The starting design is a 65-residue helical minibinder, modelled against a coil-containing protein from an unclassified Caudoviricetes virus.

Target sequence: METPKLPIHYRYYDTVCQTGVVIVEQKFYPIRETPCFYFVLGEFDYKLHVAGNDRSHHAKRVGKNSTRSKCYPTKELALNSFLIRKRKQAIHAKRALKQTEIILTNEELIKPENFKRVYGSKEVMIPAESHVSNNFVFD

Starting binder sequence: GKEIPQKEFERQFDRFAKSFEDMQDDGASRDDKLAAYDRLAAKFAGYENSPVATYIDLFYEVQFQ

Folding the sequences together gives this model.
């Protein structure tokens, strides 16, 4: 019986162009396998590798059962990983925006004379932050 | 032209490739990625040893074609 072919791995990312947001598919090519891992090269490194320029030291080690991998052996797994990354990115961006808005709506408190030394640092506190934060979560 | 040892060029190229991957993962636009590539190509303009042109041209082909 022939040995199974090693699976191509996939990763998706997005980028902005003039006409909108584009989601791009990357391929990673397996060059070696162990019982628990694949060792894969991206397309650039793979093309050099098969042309005789040994790129084995650039191979990424991918756990066969990993759920936190850079790339995955099926498009469906890779797309799911991409969407999870985007959901996490959206949460971070929303929190960063909220923090920025709190600062900008309290600019009158942000003056040099309001910074007080608090053990090792000069700080100013916007005093409604903790109560407002709890209410924001449930409003 | 200029010459650079292949191992030293590969070290500098690999640093660039890692940085490029990081900016891509951070959502950089196509124009920003192209500007980064153009800076790399300009940095190594005039080098004529074989790995320089091959790596730079192949990288463009893979990333932008």
């Amino acid at each position: 019986m022939e040995t199974p072919k090693l699976p191509i791995h996939y990763r998706y990312y997005d980028t902005v162009c003039q006409t909108g947001v584009v989601i791009v598919e990357q391929k990673f090519y397996p060059i070696r396998e162990t019982p628990c891992f694949y060792f894969v090269l991206g397309e650039f490194d793979y093309k050099l590798h098969v042309a005789g320029n040994d790129r084995s030291h650039h191979a990424k080690r991918v756990g066969k059962n990993s759920t936190r991998s850079k790339c995955y052996p099926t498009k469906e797994l890779a797309l799911n990983s991409f969407l999870i990354r985007k959901r996490k990115q959206a949460i971070h961006a929303k929190r960063a925006l909220k923090q920025t808005e709190i600062i900008l709506t309290n600019e009158e408190l942000i003056k040099p004379e309001n910074f007080k030394r608090v053990y090792g640092s000069k700080e100013v506190m916007i005093p409604a932050e903790s109560h407002v934060s709890n209410n924001f979560v449930f409003d | 032209g200029k010459e650079i040892p292949q191992k030293e060029f590969e070290r500098q190229f690999d640093r660039f490739a890692k940085s490029f991957e990081d900016m891509q993962d951070d959502g950089a636009s196509r124009d920003d990625k192209l500007a980064a590539y153009d800076r790399l190509a300009a940095k190594f303009a005039g080098y004529e040893n074989s790995p320089v042109a091959t790596y730079i041209d192949l990288f463009y082909e893979v990333q932008f074609q």

The binder spans two areas of the target. Its helix 3 lays Tyr55, Leu58, Phe59 and Val62 around target Phe44, on a helix, with help from Phe13 of binder helix 1. Meanwhile, the end of helix 1, the following loop and the start of helix 2 meet a target strand running from Arg11 to Val16. Acidic side chains along helix 1 form salt bridges with target Arg11, Arg55 and Lys70. All structures and binding effects described here are computed predictions, not measurements.

The first design combines E10Y and K33M, and it ranks worse than the start. Binder Glu10, in helix 1, grazes target Asn53 and Arg55, whereas tyrosine finds no lasting contact. In helix 2, binder Met33 rests against target Thr15, which the lysine only brushes, and binder Gln24 gains a hydrogen bond to target Gln26. Added contacts thus need not improve a design, though neither edit can be blamed individually.

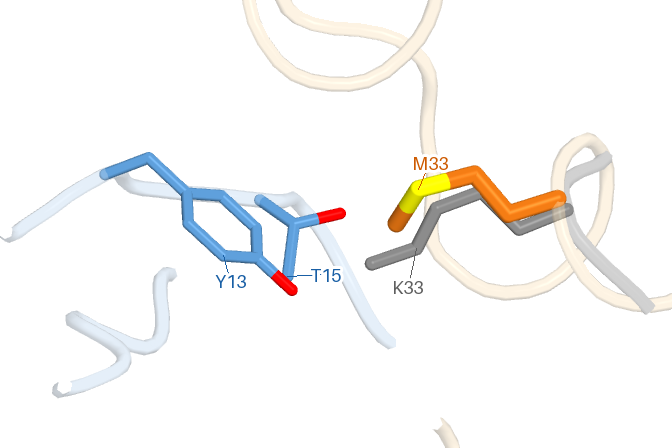
K33M beside target Tyr13 and Thr15, with the old side chain in gray, the new one in orange and target residues in blue. Each close-up shows one of several predicted models, with close polar atoms joined by dashes; the text goes by what most predictions agree on, which may be fewer bonds.

With D26N and I56L, predicted binding is essentially unchanged. These conservative edits, in helices 1 and 3, alter residues that have no stable contact with the target before or after. The start remains the best design so far.

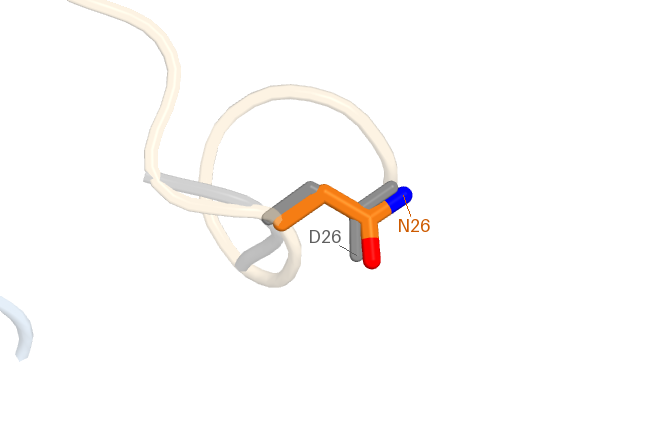
D26N, with no target residue near enough to draw.

F13L together with Y55E is predicted to be severely damaging, and the binder can no longer be placed reliably. Both original rings lean on target Phe44, and binder Tyr55 also touches target Leu48 while hydrogen bonding to Asn53 and Arg55. Shrinking one side chain and charging the other probably leaves this hydrophobic patch poorly covered.

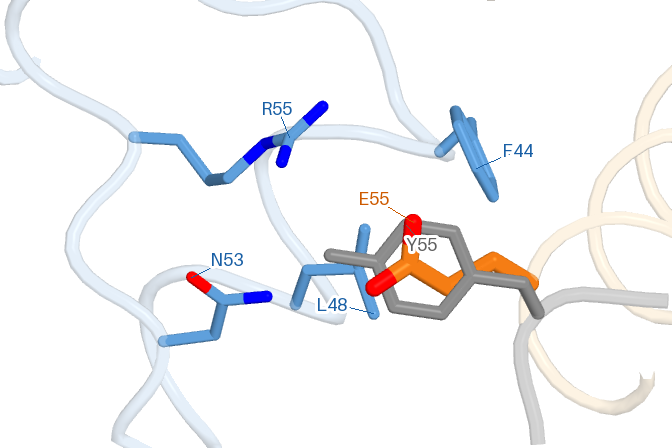
Y55E with target Phe44, Leu48, Asn53 and Arg55.

The design carrying Q6M and D25Y, both in helix 1, ranks far worse. Binder Gln6 only skims target Asn53, but binder Asp25 forms salt bridges with target Arg11 and Lys70, which a neutral tyrosine cannot do. The lost charge is the likelier cause, although the edits are not separated and the variant has no trustworthy bound structure.

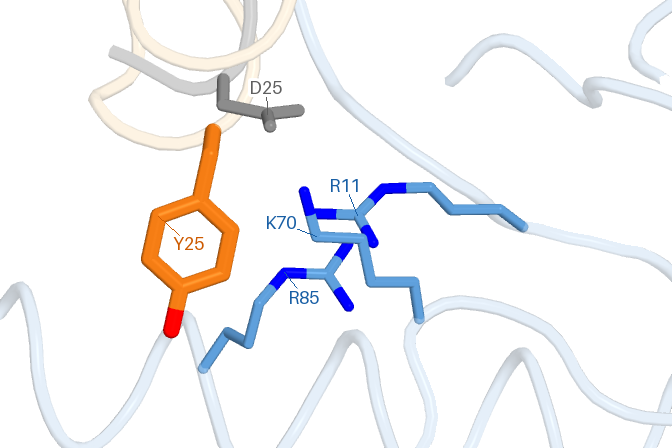
D25Y with target Arg11, Lys70 and Arg85.

S29Q, in the loop between helices 1 and 2, reduces predicted binding. Glutamine sits against target Val16 as serine does, but the neighbouring binder Arg30 loses its backbone-to-backbone hydrogen bond with that valine. The longer side chain may nudge the loop away from the strand, which is a reason to inspect the neighbours of any edit.

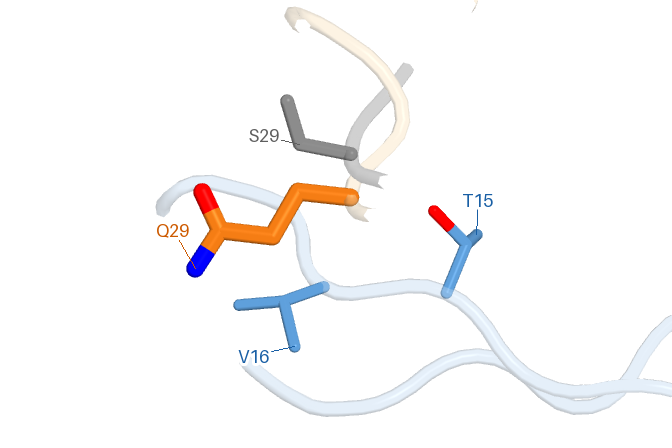
S29Q beside target Thr15 and Val16.

E21F is strongly disfavored by the calculation, which yields no dependable placement. In the starting design, binder Glu21 reaches from helix 1 to form a salt bridge with target Lys70. Here a single edit is responsible, plausibly because it removes that charge pairing and brings a bulky nonpolar ring into polar surroundings.

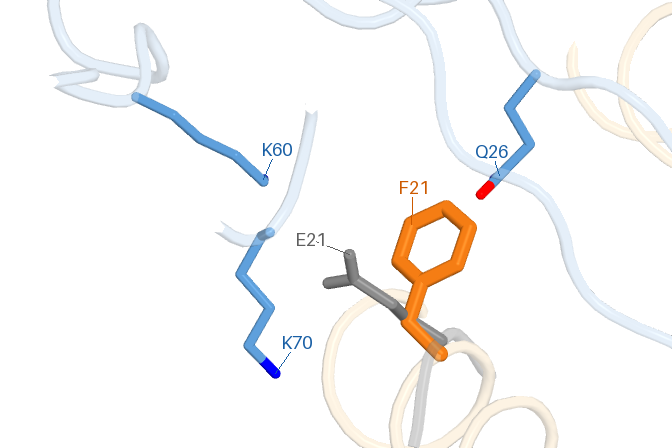
E21F with target Gln26, Lys60 and Lys70.

F59H, in helix 3, sharply reduces predicted binding and leaves the binding mode uncertain. Binder Phe59 lies against target Phe44. Histidine is also a flat ring, but it is smaller and more polar, so the result suggests that this contact depends on hydrophobic surface as well as shape.

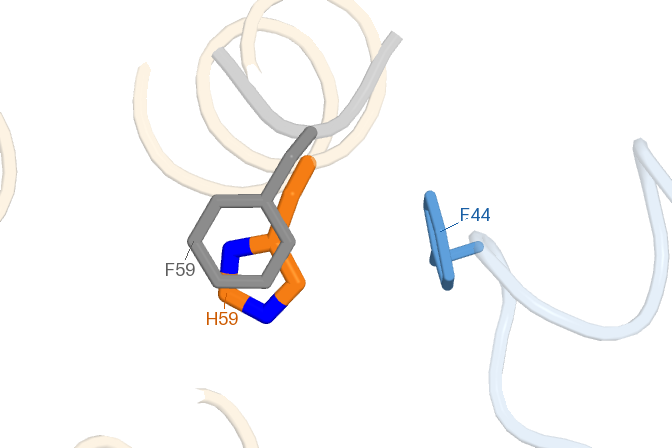
F59H next to target Phe44.

Pairing E10G with L58I gives a design that ranks far worse, with no clear docked arrangement. Binder Glu10 has only marginal contacts, while binder Leu58 nestles among target Phe44, Lys47 and Leu48. Isoleucine branches closer to the backbone and may fit there poorly, and glycine tends to destabilize helices. Either edit, or both, could be responsible.

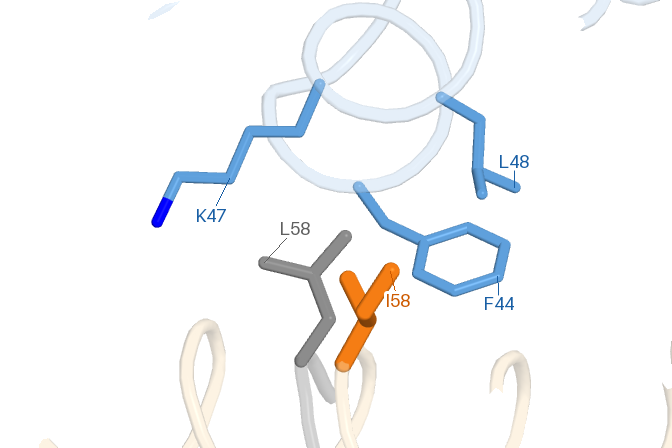
L58I with target Phe44, Lys47 and Leu48.

K33L, in helix 2, improves predicted binding. The lysine lightly touches target Tyr13 and Thr15, and leucine just brushes Thr15. The gains appear nearby: binder Gln24 adds a hydrogen bond to target Gln26, and binder Arg30 settles against target Thr15. Leucine may help seat this region on the strand, although the same hydrogen bond appears in the disfavored E10Y and K33M design. K33L is carried forward into the new best design so far.

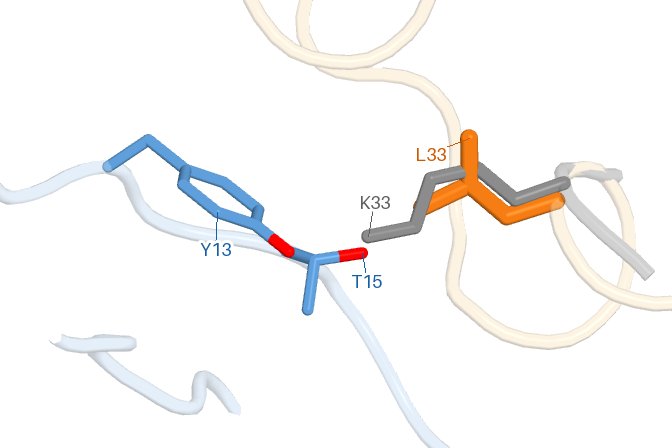
K33L beside target Tyr13 and Thr15.

Adding I56V and D57N is favored by the calculation. One edit trims a hydrophobic side chain in helix 3, and the other removes a negative charge next to it. Neither position consistently meets the target, before or after, so the contacts do not explain the gain. Both edits join K33L in the best design so far.

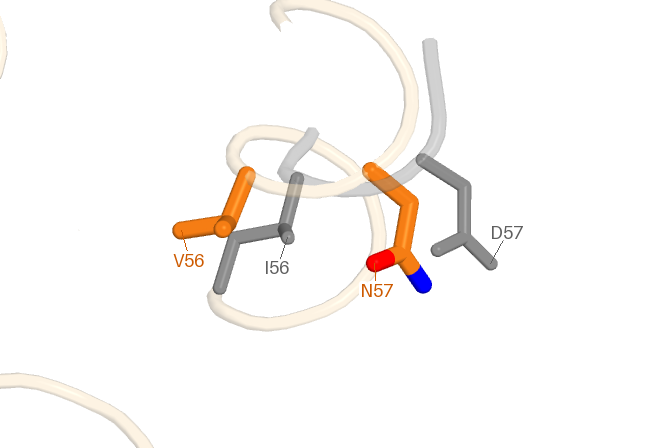
I56V and D57N, with no target residue within drawing distance.

L33V ranks far worse than that design, and its position on the target is unresolved. Binder Leu33 makes only glancing contact with target Thr15, so lost contact seems too small an explanation. Valine is shorter, branched near the backbone and less suited to helices than leucine, lysine or methionine, and it may disturb helix 2. Leucine stays.

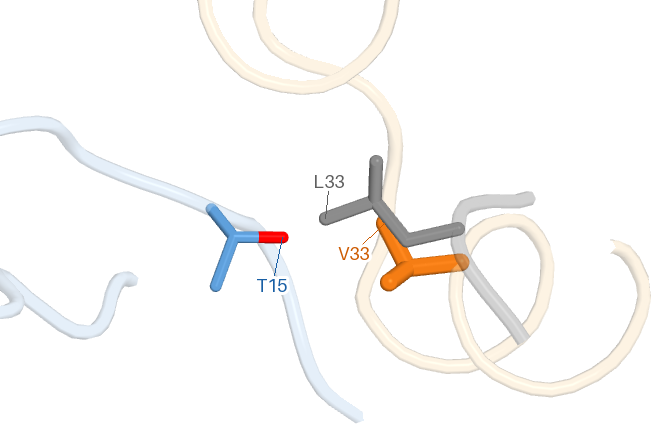
L33V next to target Thr15.

The combination of D25V and Y55D is predicted to be highly damaging, with no credible complex. In the best design so far, binder Asp25 forms a salt bridge with target Arg11, and binder Tyr55 covers target Phe44 and Leu48 while hydrogen bonding to Asn53 and Arg55. The edits take a charge away from a basic partner and put one beside hydrophobic residues, so both areas probably suffer.

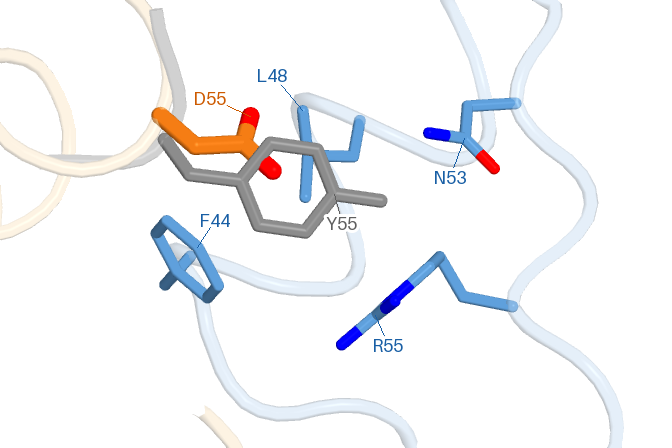
Y55D, overlaid on the earlier design's pose, with target Phe44, Leu48, Asn53 and Arg55.

L40V with P51F is predicted to be advantageous. These positions, in helices 2 and 3, have no persistent target contact in either form, so the interface offers no direct explanation. Replacing proline might steady helix 3, or the pair might adjust the binder's internal packing. Both are carried forward, and neither can be credited alone.

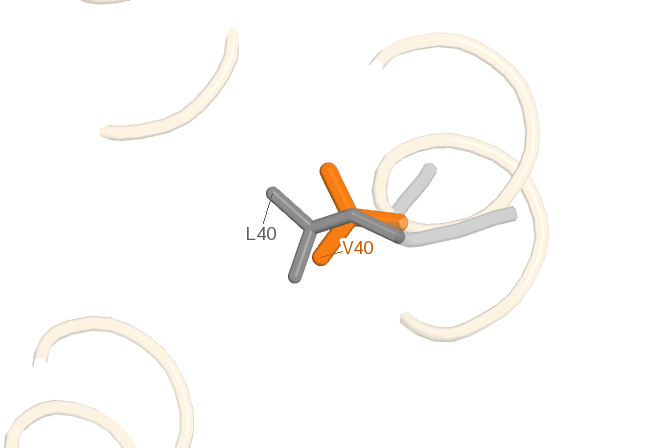
L40V, with no target residue close enough to show.

Y55W and V56F together are predicted to be tolerated, ranking about level with the best design so far. Binder Trp55 keeps the packing against target Phe44 and Leu48 and leans on Arg55, but it lacks tyrosine's hydrogen bonds to target Asn53 and Arg55. Binder Gln6 picks up a hydrogen bond to target Asn53, while binder position 56 stays off the interface. The new contacts may offset those lost. Neither edit is kept.

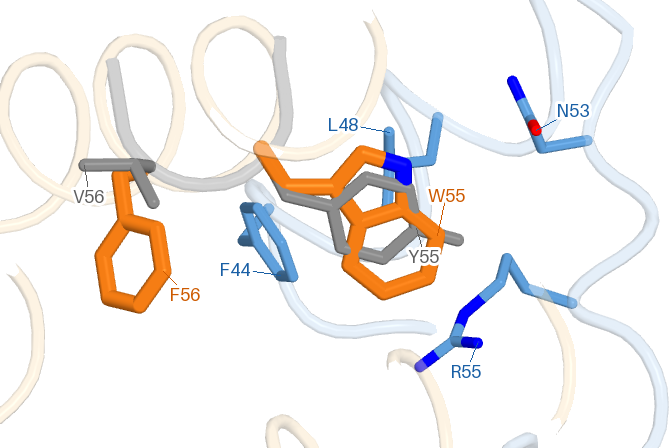
Y55W and V56F with target Phe44, Leu48, Asn53 and Arg55.

Y55N on its own ranks worse. Asparagine still touches target Phe44 and Leu48, but the hydrogen bonds to target Asn53 and Arg55 disappear. Since the tryptophan design also loses these bonds yet holds its rank, a large aromatic surface may be the more important feature here.

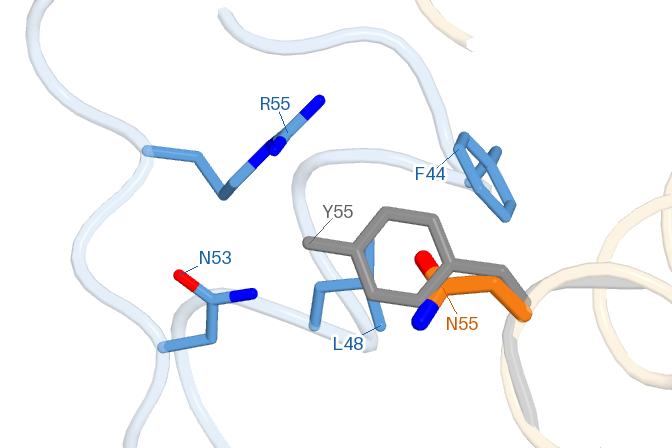
Y55N with target Phe44, Leu48, Asn53 and Arg55.

With Q24Y and R30W, predicted binding is greatly reduced and no reliable orientation emerges. Binder Gln24 lies against target Tyr13 and hydrogen bonds to it and to Gln26. Binder Arg30 makes backbone hydrogen bonds with target Thr15 and Val16 and rests along Thr15 and Cys17. Bulky rings may prevent this close approach to the strand, though each edit's share is unknown.

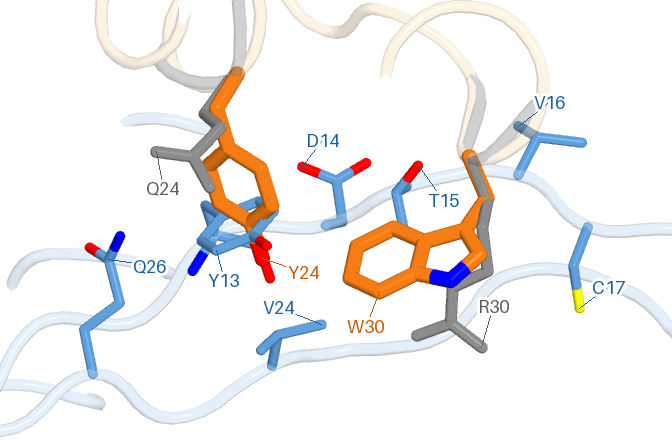
Q24Y and R30W, overlaid on the earlier design's pose, with target residues including Tyr13, Thr15, Val16, Cys17 and Gln26.

The best design overall carries K33L, L40V, P51F, I56V and D57N. It ranks far better than the start, and its interface is confidently predicted.

Final binder sequence: GKEIPQKEFERQFDRFAKSFEDMQDDGASRDDLLAAYDRVAAKFAGYENSFVATYVNLFYEVQFQ

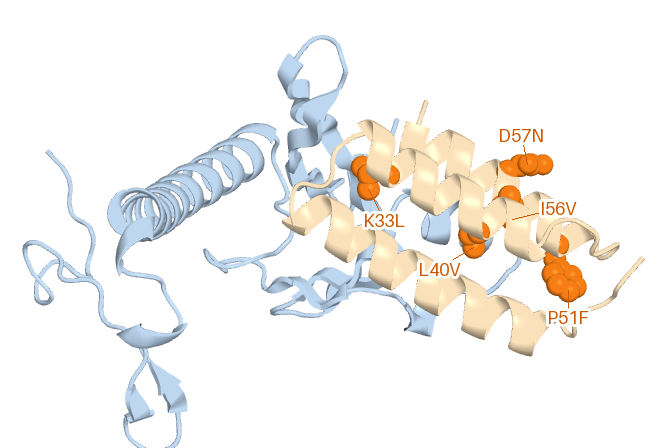
The whole final complex, with the target in pale blue, the binder in pale orange and side chains that differ from the start as orange spheres.

Against this target, the predictions favor a hydrophobic cluster around target Phe44 and Leu48, supplied by binder Phe13, Tyr55, Leu58, Phe59 and Val62, with a large aromatic at position 55 and a nonpolar ring at 59. They also favor acidic residues along helix 1: binder Asp14 facing target Arg55 and His58, and binder Asp25 facing target Arg11 and Lys70. Binder Glu21 is preferred to phenylalanine, although its starting salt bridge is not among the final contacts. At the target strand, the favored arrangement is binder Gln24 for hydrogen bonding, a small Ser29, and Arg30 close enough to pair backbones, with leucine nearby at position 33.

The predictions disfavor polar or charged replacements in the hydrophobic cluster, uncharged replacements for the salt-bridging acids tested, extra bulk beside the strand, and valine at binder position 33. The predicted gains come from preserving the main contact residues while editing positions at the edge of the interface or outside it.